Reshaping a minibinder against a DUF4280 protein

The target is a DUF4280 domain-containing protein from Planctomycetes bacterium Pan216. Its site consists mostly of loops, which present hydrophobic side chains beside exposed backbone, with a little helix at one edge.

The target sequence, possibly one domain of the full protein: MGKPIVVEGAKCACNQEEKSTQKPLKVTSQNVETINDKTVATIMDCIPIANVPSFGTCKILTLQANGAKIPCVPVAAGTWSKGSKMYAINGQPALLESDKLRCAIGGTITVKMNPDNKNVVSD

The starting binder, 65 residues long: SEKKLYEKMKRELEKVKDKSPVMKILSDALIKSVKVIKNKKFRIRYMKETFKVVMGIAGKKVDLD

Structure prediction before any mutation:
């Protein structure tokens, strides 16, 4: 079953954030293709800060700092996993709501909201 | 060349990784992550941008130009 294609306006979360928040994913990998006038994200939208926000306090980094609260540093362990098999933009698979991004620190980042595209799906 | 950028990245990370356990983790994470990205053009962009973020945590302004 297809999954919605992620567009600008989407929010993501990290499973290692002390207090789970949802923060916006920035789309910079391409600026030509849109769905509902929102730029389509690709699996290359995984650069820290430029694409992936600093979430709140990271449980992993905080543990390594002997309990001192350390904010998220979202160093991606590669690109988003998988992407669309059917839809690529300049050779970059479109990002799907089901895709995950591993943080090299040890967390997993997922898309939690994609309000501007509920209906346009891909495999 | 990409090899020159990678070696510069490693040298600069070596200078800061012992400043704290967090800096060691971030430095190791960046090196490991660069190794798994297969697209060459994106790997170079990722390396430059992520290095800037990690070095900024260490209070340094060093670019991989």
């Amino acid at each position: 079953m297809g999954k919605p294609i992620v567009v600008e306006g989407a929010k993501c979360a990290c499973n290692q954030e002390e207090k789970s928040t949802q923060k916006p994913l920035k789309v910079t990998s391409q600026n030509v293709e849109t769905i509902n006038d929102k730029t389509v994200a690709t699996i290359m939208d995984c650069i820290p800060i430029a694409n992936v926000p600093s979430f709140g306090t990271c449980k992993i980094l905080t543990l390594q700092a002997n309990g001192a609260k350390i904010p998220c540093v979202p160093v991606a362990a590669g690109t988003w996993s998988k992407g669309s098999k059917m839809y690529a933009i300049n050779g970059q698979p479109a990002l799907l709501e089901s895709d995950k991004l591993r943080c090299a620190i040890g967390g997993t980042i997922t898309v939690k909201m994609n309000p501007d595209n509920k209906n346009v799906v891909s495999d | 060349s990409e090899k020159k950028l990678y070696e510069k990245m490693k040298r600069e990370l070596e200078k800061v990784k012992d400043k704290s356990p967090v800096m060691k983790i971030l430095s190791d994470a960046l090196i490991k992550s660069v190794k798994v990205i297969k697209n060459k053009k994106f790997r170079i962009r990722y390396m430059k941008e992520t290095f800037k973020v990690v070095m900024g945590i260490a209070g340094k302004k060093v670019d991989l130009d």

All structures and effects here come from comparing computed predictions, and none is measured.

The binder meets the site mainly with its second and third helices. Each mutant is made from the best design so far, called the parent, and compared with it.

The first mutant is A29I, enlarging a helix 2 alanine that rests on target A104. Set against the parent, its predicted binding is far inferior. No reliable pose emerges, but a plausible reading is that branched isoleucine needs more room than this spot offers.

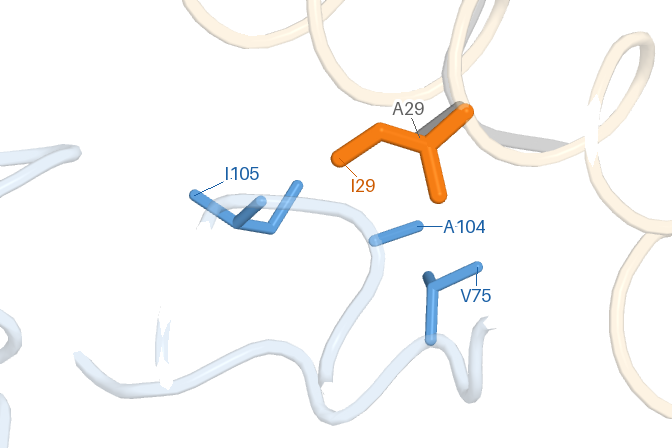
A29I laid onto the parent's pose near target V75, A104 and I105, with the old side chain gray, the new one orange and the target blue. Each close-up shows one of several predicted models, with close polar atoms joined by dashes; the description keeps to bonds found in a majority of the models.

T50Q replaces a helix 3 threonine lying against target P48 and V75. Relative to the parent, modelled binding deteriorates sharply. The binder cannot be placed with confidence; perhaps a long polar amide suits this nonpolar patch poorly.

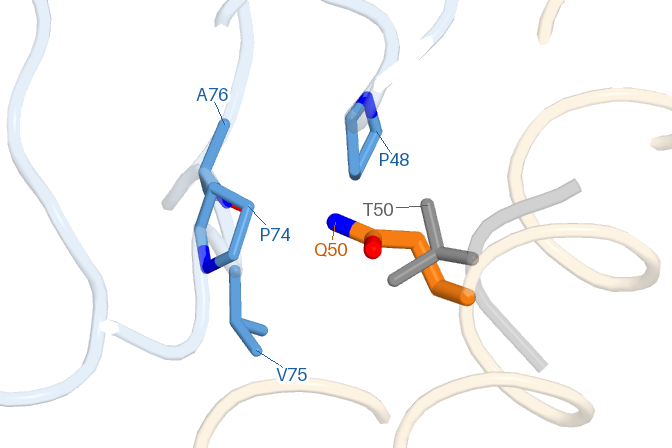
T50Q with target P48, P74, V75 and A76.

L26Q changes a helix 2 leucine touching target V73 and I105, while N39K changes a loop residue grazing target M44. With both present, predicted binding appears greatly diminished. Binder K39 hydrogen bonds to the backbone of target G91, and Q26 keeps target V73 but loses I105. Lost hydrophobic packing may outweigh the new bond, though either substitution could be responsible.

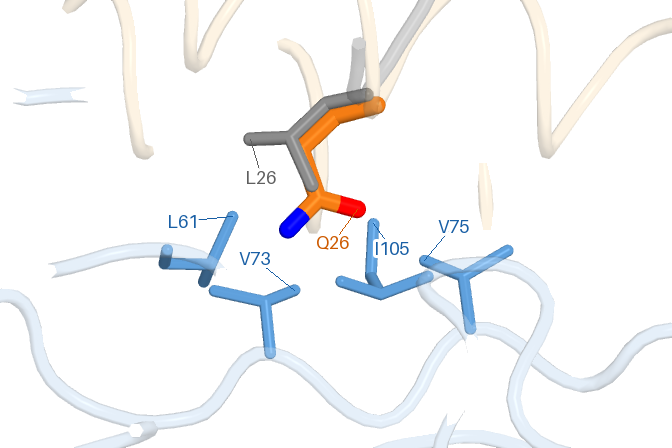
L26Q with target L61, V73, V75 and I105.

I25H and R45E alter a helix 2 contact with target Q64 and a helix 3 contact with target I47. Compared with the parent, they produce much looser computed binding. Without a dependable pose, the effect of the polar ring cannot be told from that of the charge reversal.

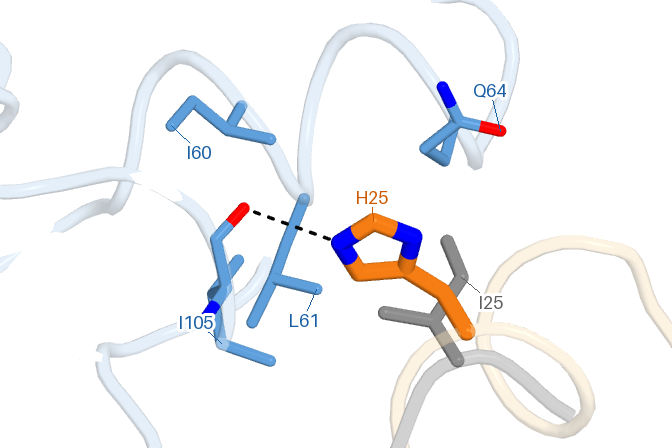
I25H with target I60, L61, Q64 and I105.

R45Q and T50I both sit in helix 3, where the arginine meets target I47 and the threonine meets target P48 and V75. Against the parent, predicted binding proves far inferior. The pose is uncertain, leaving open whether the lost charge or the added bulk matters more.

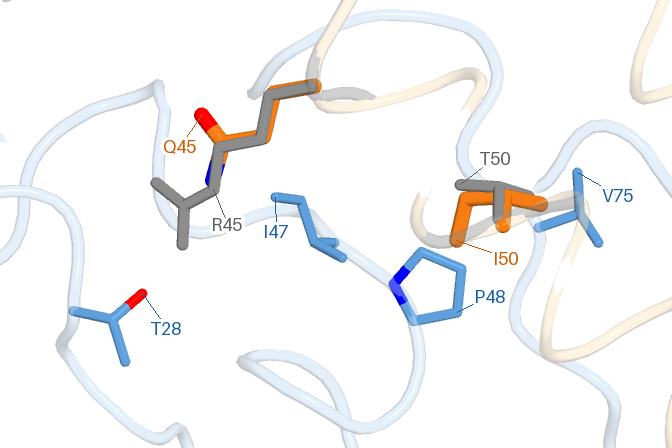
T50I and R45Q laid onto the parent's pose near target T28, I47, P48 and V75.

Next come L30H, at a helix 2 leucine just brushing target V75, and V53I, at a helix 3 valine against target I49. Modelled binding deteriorates badly, and no trustworthy pose results. Histidine might disturb the binder's own packing, but it is not tested alone.

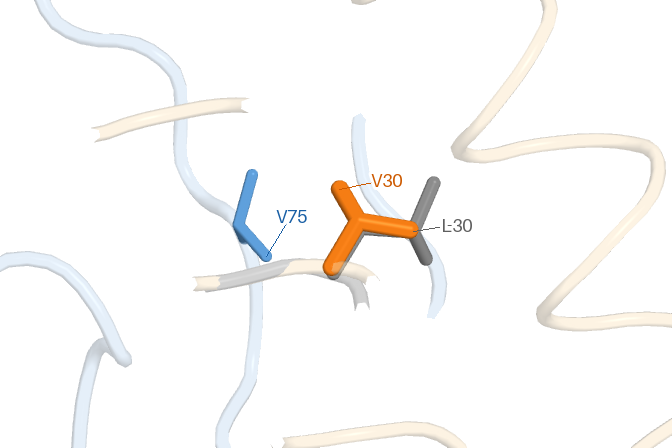
V53I with target P48, I49 and V73.

L30V shortens that same leucine at the fringe of target V75. In its presence, predicted binding appears much diminished. Valine keeps the same faint touch, so the contacts do not explain the result. Leucine may help support the binder's helices.

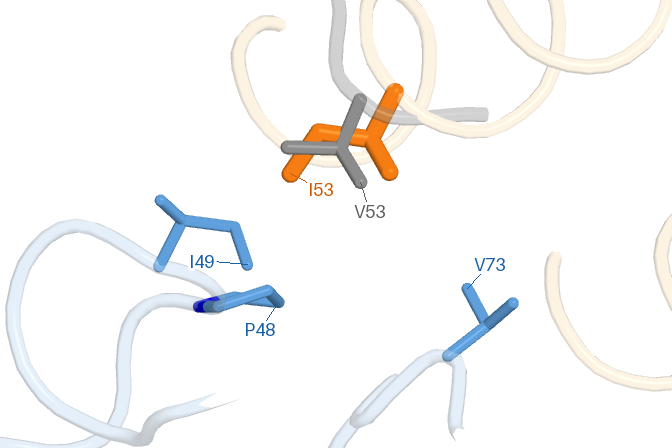
L30V beside target V75.

S33V removes a helix 2 hydroxyl, at a residue that hydrogen bonds to the backbone of target A76, and I57E charges a helix 3 position lying on target V73. The pair produces far looser computed binding. Binder V33 touches target A77 without the bond, while E57 stays against target V73. Both the missing bond and a carboxylate on a greasy surface could be costly.

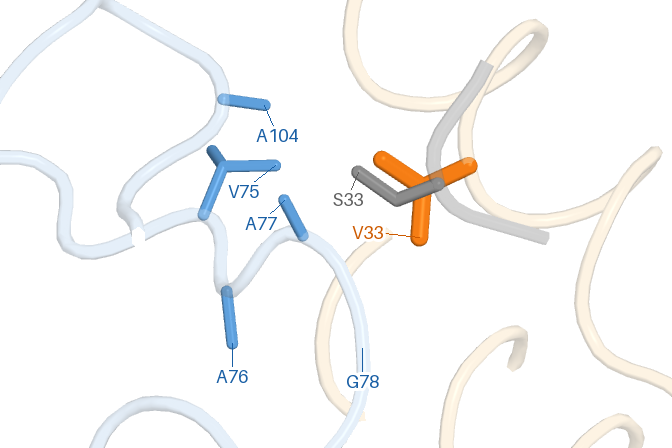
S33V with target V75, A76, A77, G78 and A104.

S33D changes the same hydrogen-bonding serine, together with N39I in the loop near target M44. Set beside the parent, this mutant is predicted to bind far worse. Binder D33 meets target A77 and G78, I39 meets target G91, and the bond to target A76 is gone. Aspartate's side chain normally cannot donate a hydrogen bond, which may matter, although the loop substitution clouds the comparison.

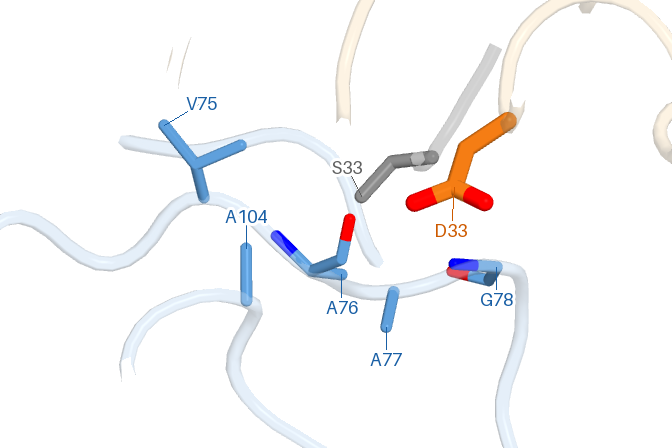
S33D with target V75, A76, A77, G78 and A104.

S20N affects a loop serine with no consistent target contact. Relative to the parent, modelled binding deteriorates steeply. Asparagine makes no lasting contact either, so the interface offers no explanation; the loop's shape might be involved.

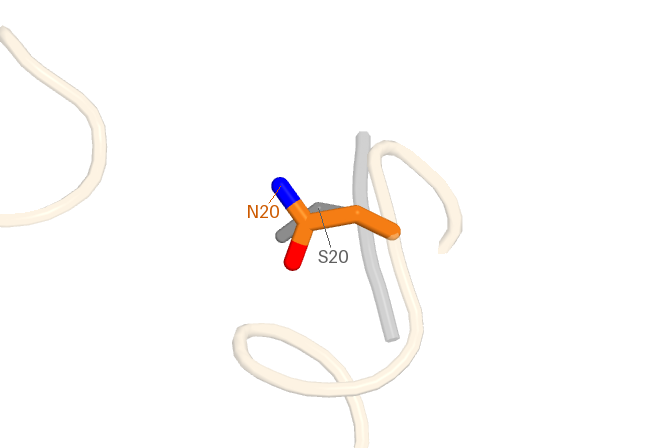
S20N, with no target residue close enough to draw.

F42M and V54I are in helix 3. The phenylalanine nestles among target M44, C46, I47 and T79, while the valine skims target V75. With these substitutions, predicted binding appears strongly diminished. Binder I54 now presses on target V75, but M42 retains only target M44. A flexible chain probably covers less than the broad ring, though the two effects are not separated.

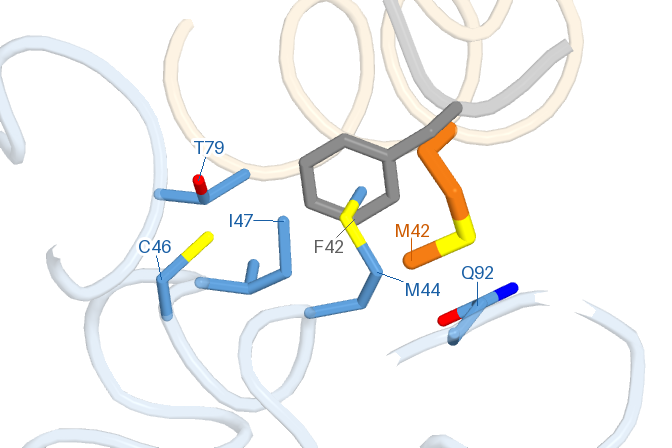
F42M with target M44, C46, I47, T79 and Q92.

F42Y adds just a hydroxyl to the ring in that same cluster. Compared with the parent, it produces much looser computed binding. Tyrosine keeps target M44 and hydrogen bonds to target Q92 and the backbone of target S29. These bonds may not repay the cost of taking the hydroxyl out of water.

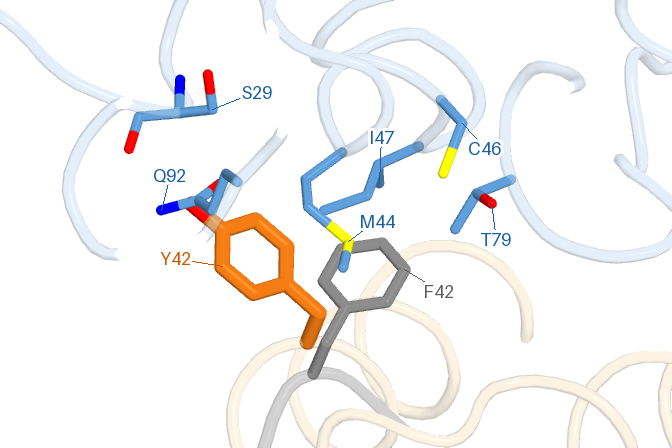
F42Y with target S29, M44, C46, I47, T79 and Q92.

P21Y and I25N lie early in helix 2, where the proline grazes target Q64 and the isoleucine leans on it. Against the parent, predicted binding is far inferior. No convincing pose is available to show why. Losing either a helix-starting proline or a hydrophobic side chain could contribute.

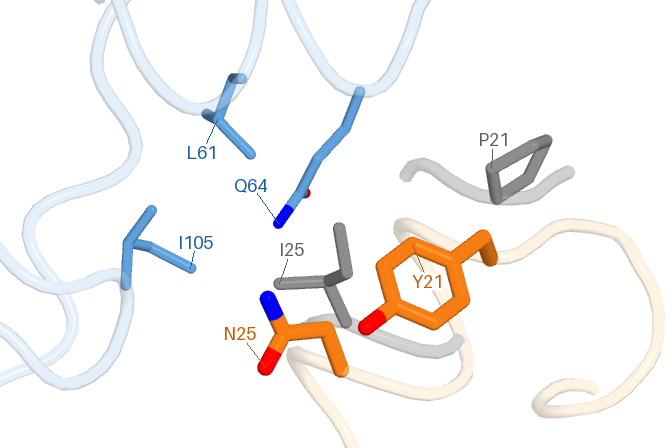
I25N and P21Y with target L61, Q64 and I105.

L26Y replaces the helix 2 leucine on target V73 and I105, and N39V replaces the loop asparagine near target M44. Modelled binding improves, and this mutant becomes the parent. Binder Y26 lies on target V75 and I105, while V39 only brushes target N90 and Q92. The pose shifts as well: binder I25 moves from target Q64 to A104, S33 gains a hydrogen bond to the backbone of target G78, and I37 reaches target M44. Binder A29 eases off target A104, and F42 leaves target C46. The larger ring may reseat the helix favorably, but the credit belongs to the pair.

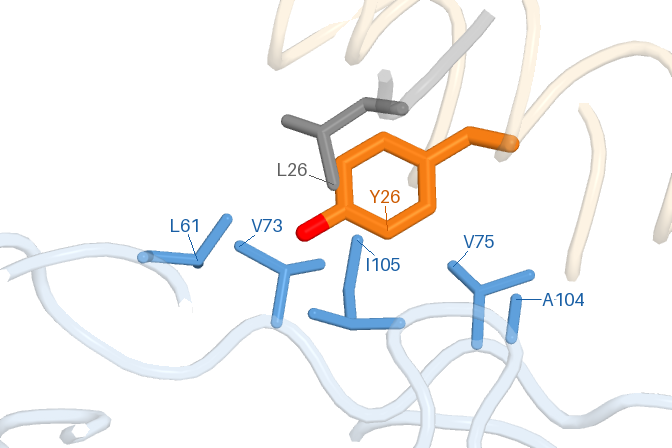
L26Y with target L61, V73, V75, A104 and I105.

On this parent, A29S changes a helix 2 alanine lightly touching target V75, A76 and A104, and V53L changes a helix 3 valine now on target P48. In their presence, predicted binding appears greatly diminished. Yet binder S29 bonds to the backbone of target A76, and L53 spans target P48 and V73. The added contacts do not explain the drop; crowding or a buried hydroxyl might.

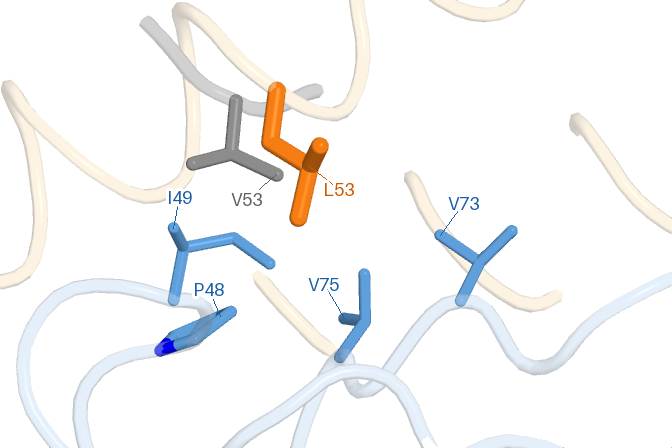
V53L with target P48, I49, V73 and V75.

Y46F strips the hydroxyl from a helix 3 tyrosine resting on target C46 and I47. Compared with the parent, it produces looser computed binding. Phenylalanine keeps target C46 but loses I47, while binder V54 gains target V75. The hydroxyl seems useful, even without a clear hydrogen bond to the target in this parent.

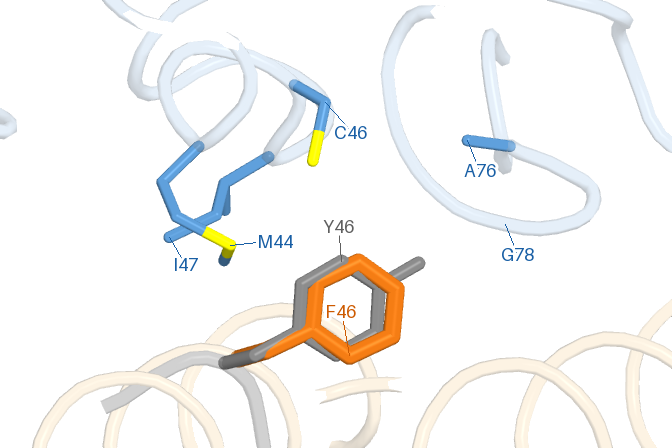
Y46F with target M44, C46, I47, A76 and G78.

I25L moves the branch point of the helix 2 side chain touching target A104. Set against the parent, its predicted binding is superior, and the substitution is carried forward. Binder L25 reaches target I105, Y26 gains target A104, and A29 settles on target A77 and A104, although R45 loses a hydrogen bond to the backbone of target T28. Leucine's shape, which also suits helices, probably lets this stretch sit more snugly.

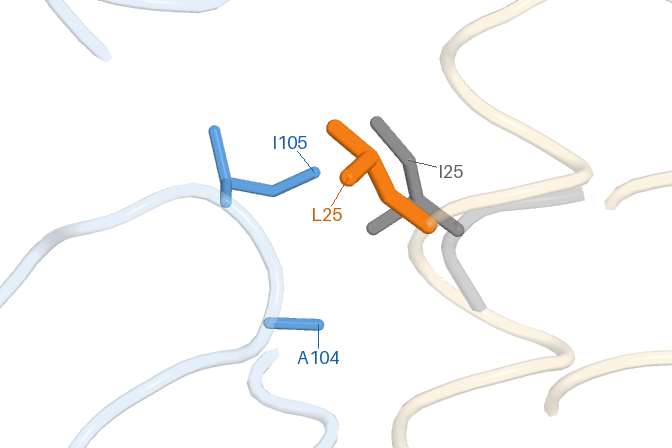
I25L with target A104 and I105.

Y46F is now made in the parent carrying L25, where the tyrosine still contacts target C46 and I47. Modelled binding deteriorates. Phenylalanine keeps both contacts and adds target A76, while binder K32 loses target A77. Lost ring packing therefore cannot explain both Y46F results, which suggests a subtler role for the hydroxyl.

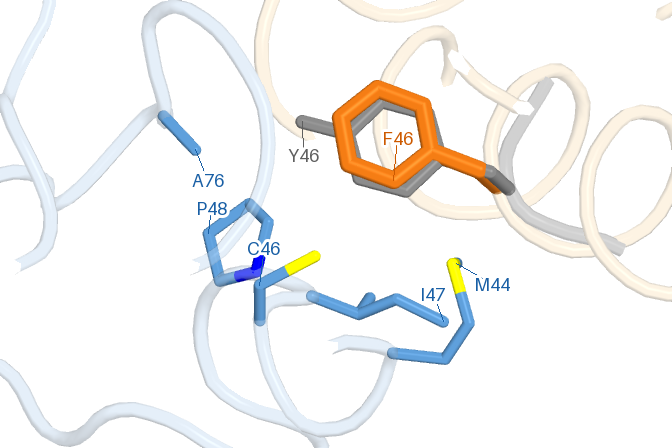
Y46F with target M44, C46, I47, P48 and A76.

K32F puts a ring in place of a helix 2 lysine lying along target A77. In its presence, predicted binding appears essentially unaffected, so the parent stays. Phenylalanine covers target A77 and G78, but binder V36 loses its contact with G78, which looks like an even trade.

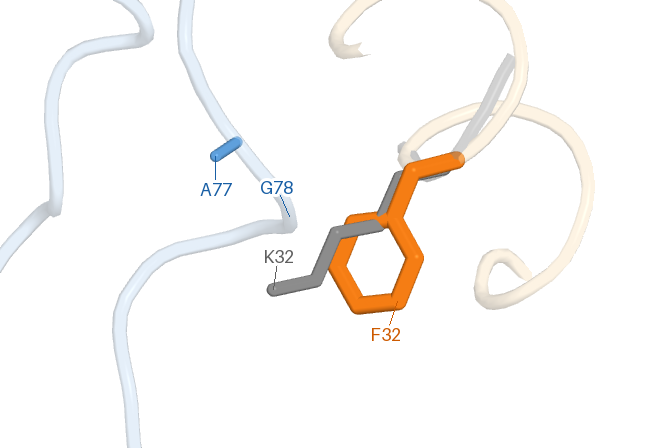
K32F with target A77 and G78.

The best design carries I25L, L26Y and N39V. It has a confidently modelled interface and is predicted to bind far better than the starting binder.

Its sequence: SEKKLYEKMKRELEKVKDKSPVMKLYSDALIKSVKVIKVKKFRIRYMKETFKVVMGIAGKKVDLD

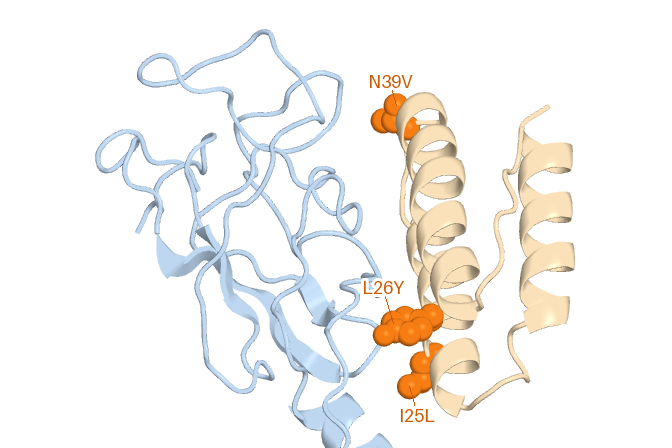
The final complex, with the target pale blue, the binder pale orange and the side chains changed by I25L, L26Y and N39V as orange spheres.

For this target, the predictions favor close hydrophobic packing around a hydrogen-bonded anchor. On binder helix 2, that means leucine at 25 and tyrosine at 26 to cover target V75, A104 and I105, with the tyrosine tested only alongside valine at 39. A small alanine suits position 29, and serine at 33 bonds to the backbone of target A76 and G78. Position 32 accepts lysine or phenylalanine.

On helix 3, the predictions favor phenylalanine at 42 against target M44, tyrosine at 46 against target C46 and I47, and compact threonine at 50 against target P48. Binder V53, V54 and I57 complete the nonpolar face. They disfavor exchanging the two aromatic types, adding bulk at 29 or 50, and disturbing S20 or L30, despite how little those two touch the target. Less certainly, since the evidence comes from paired substitutions, they also disfavor polar replacements at 25 and 57 and giving up the serine at 33.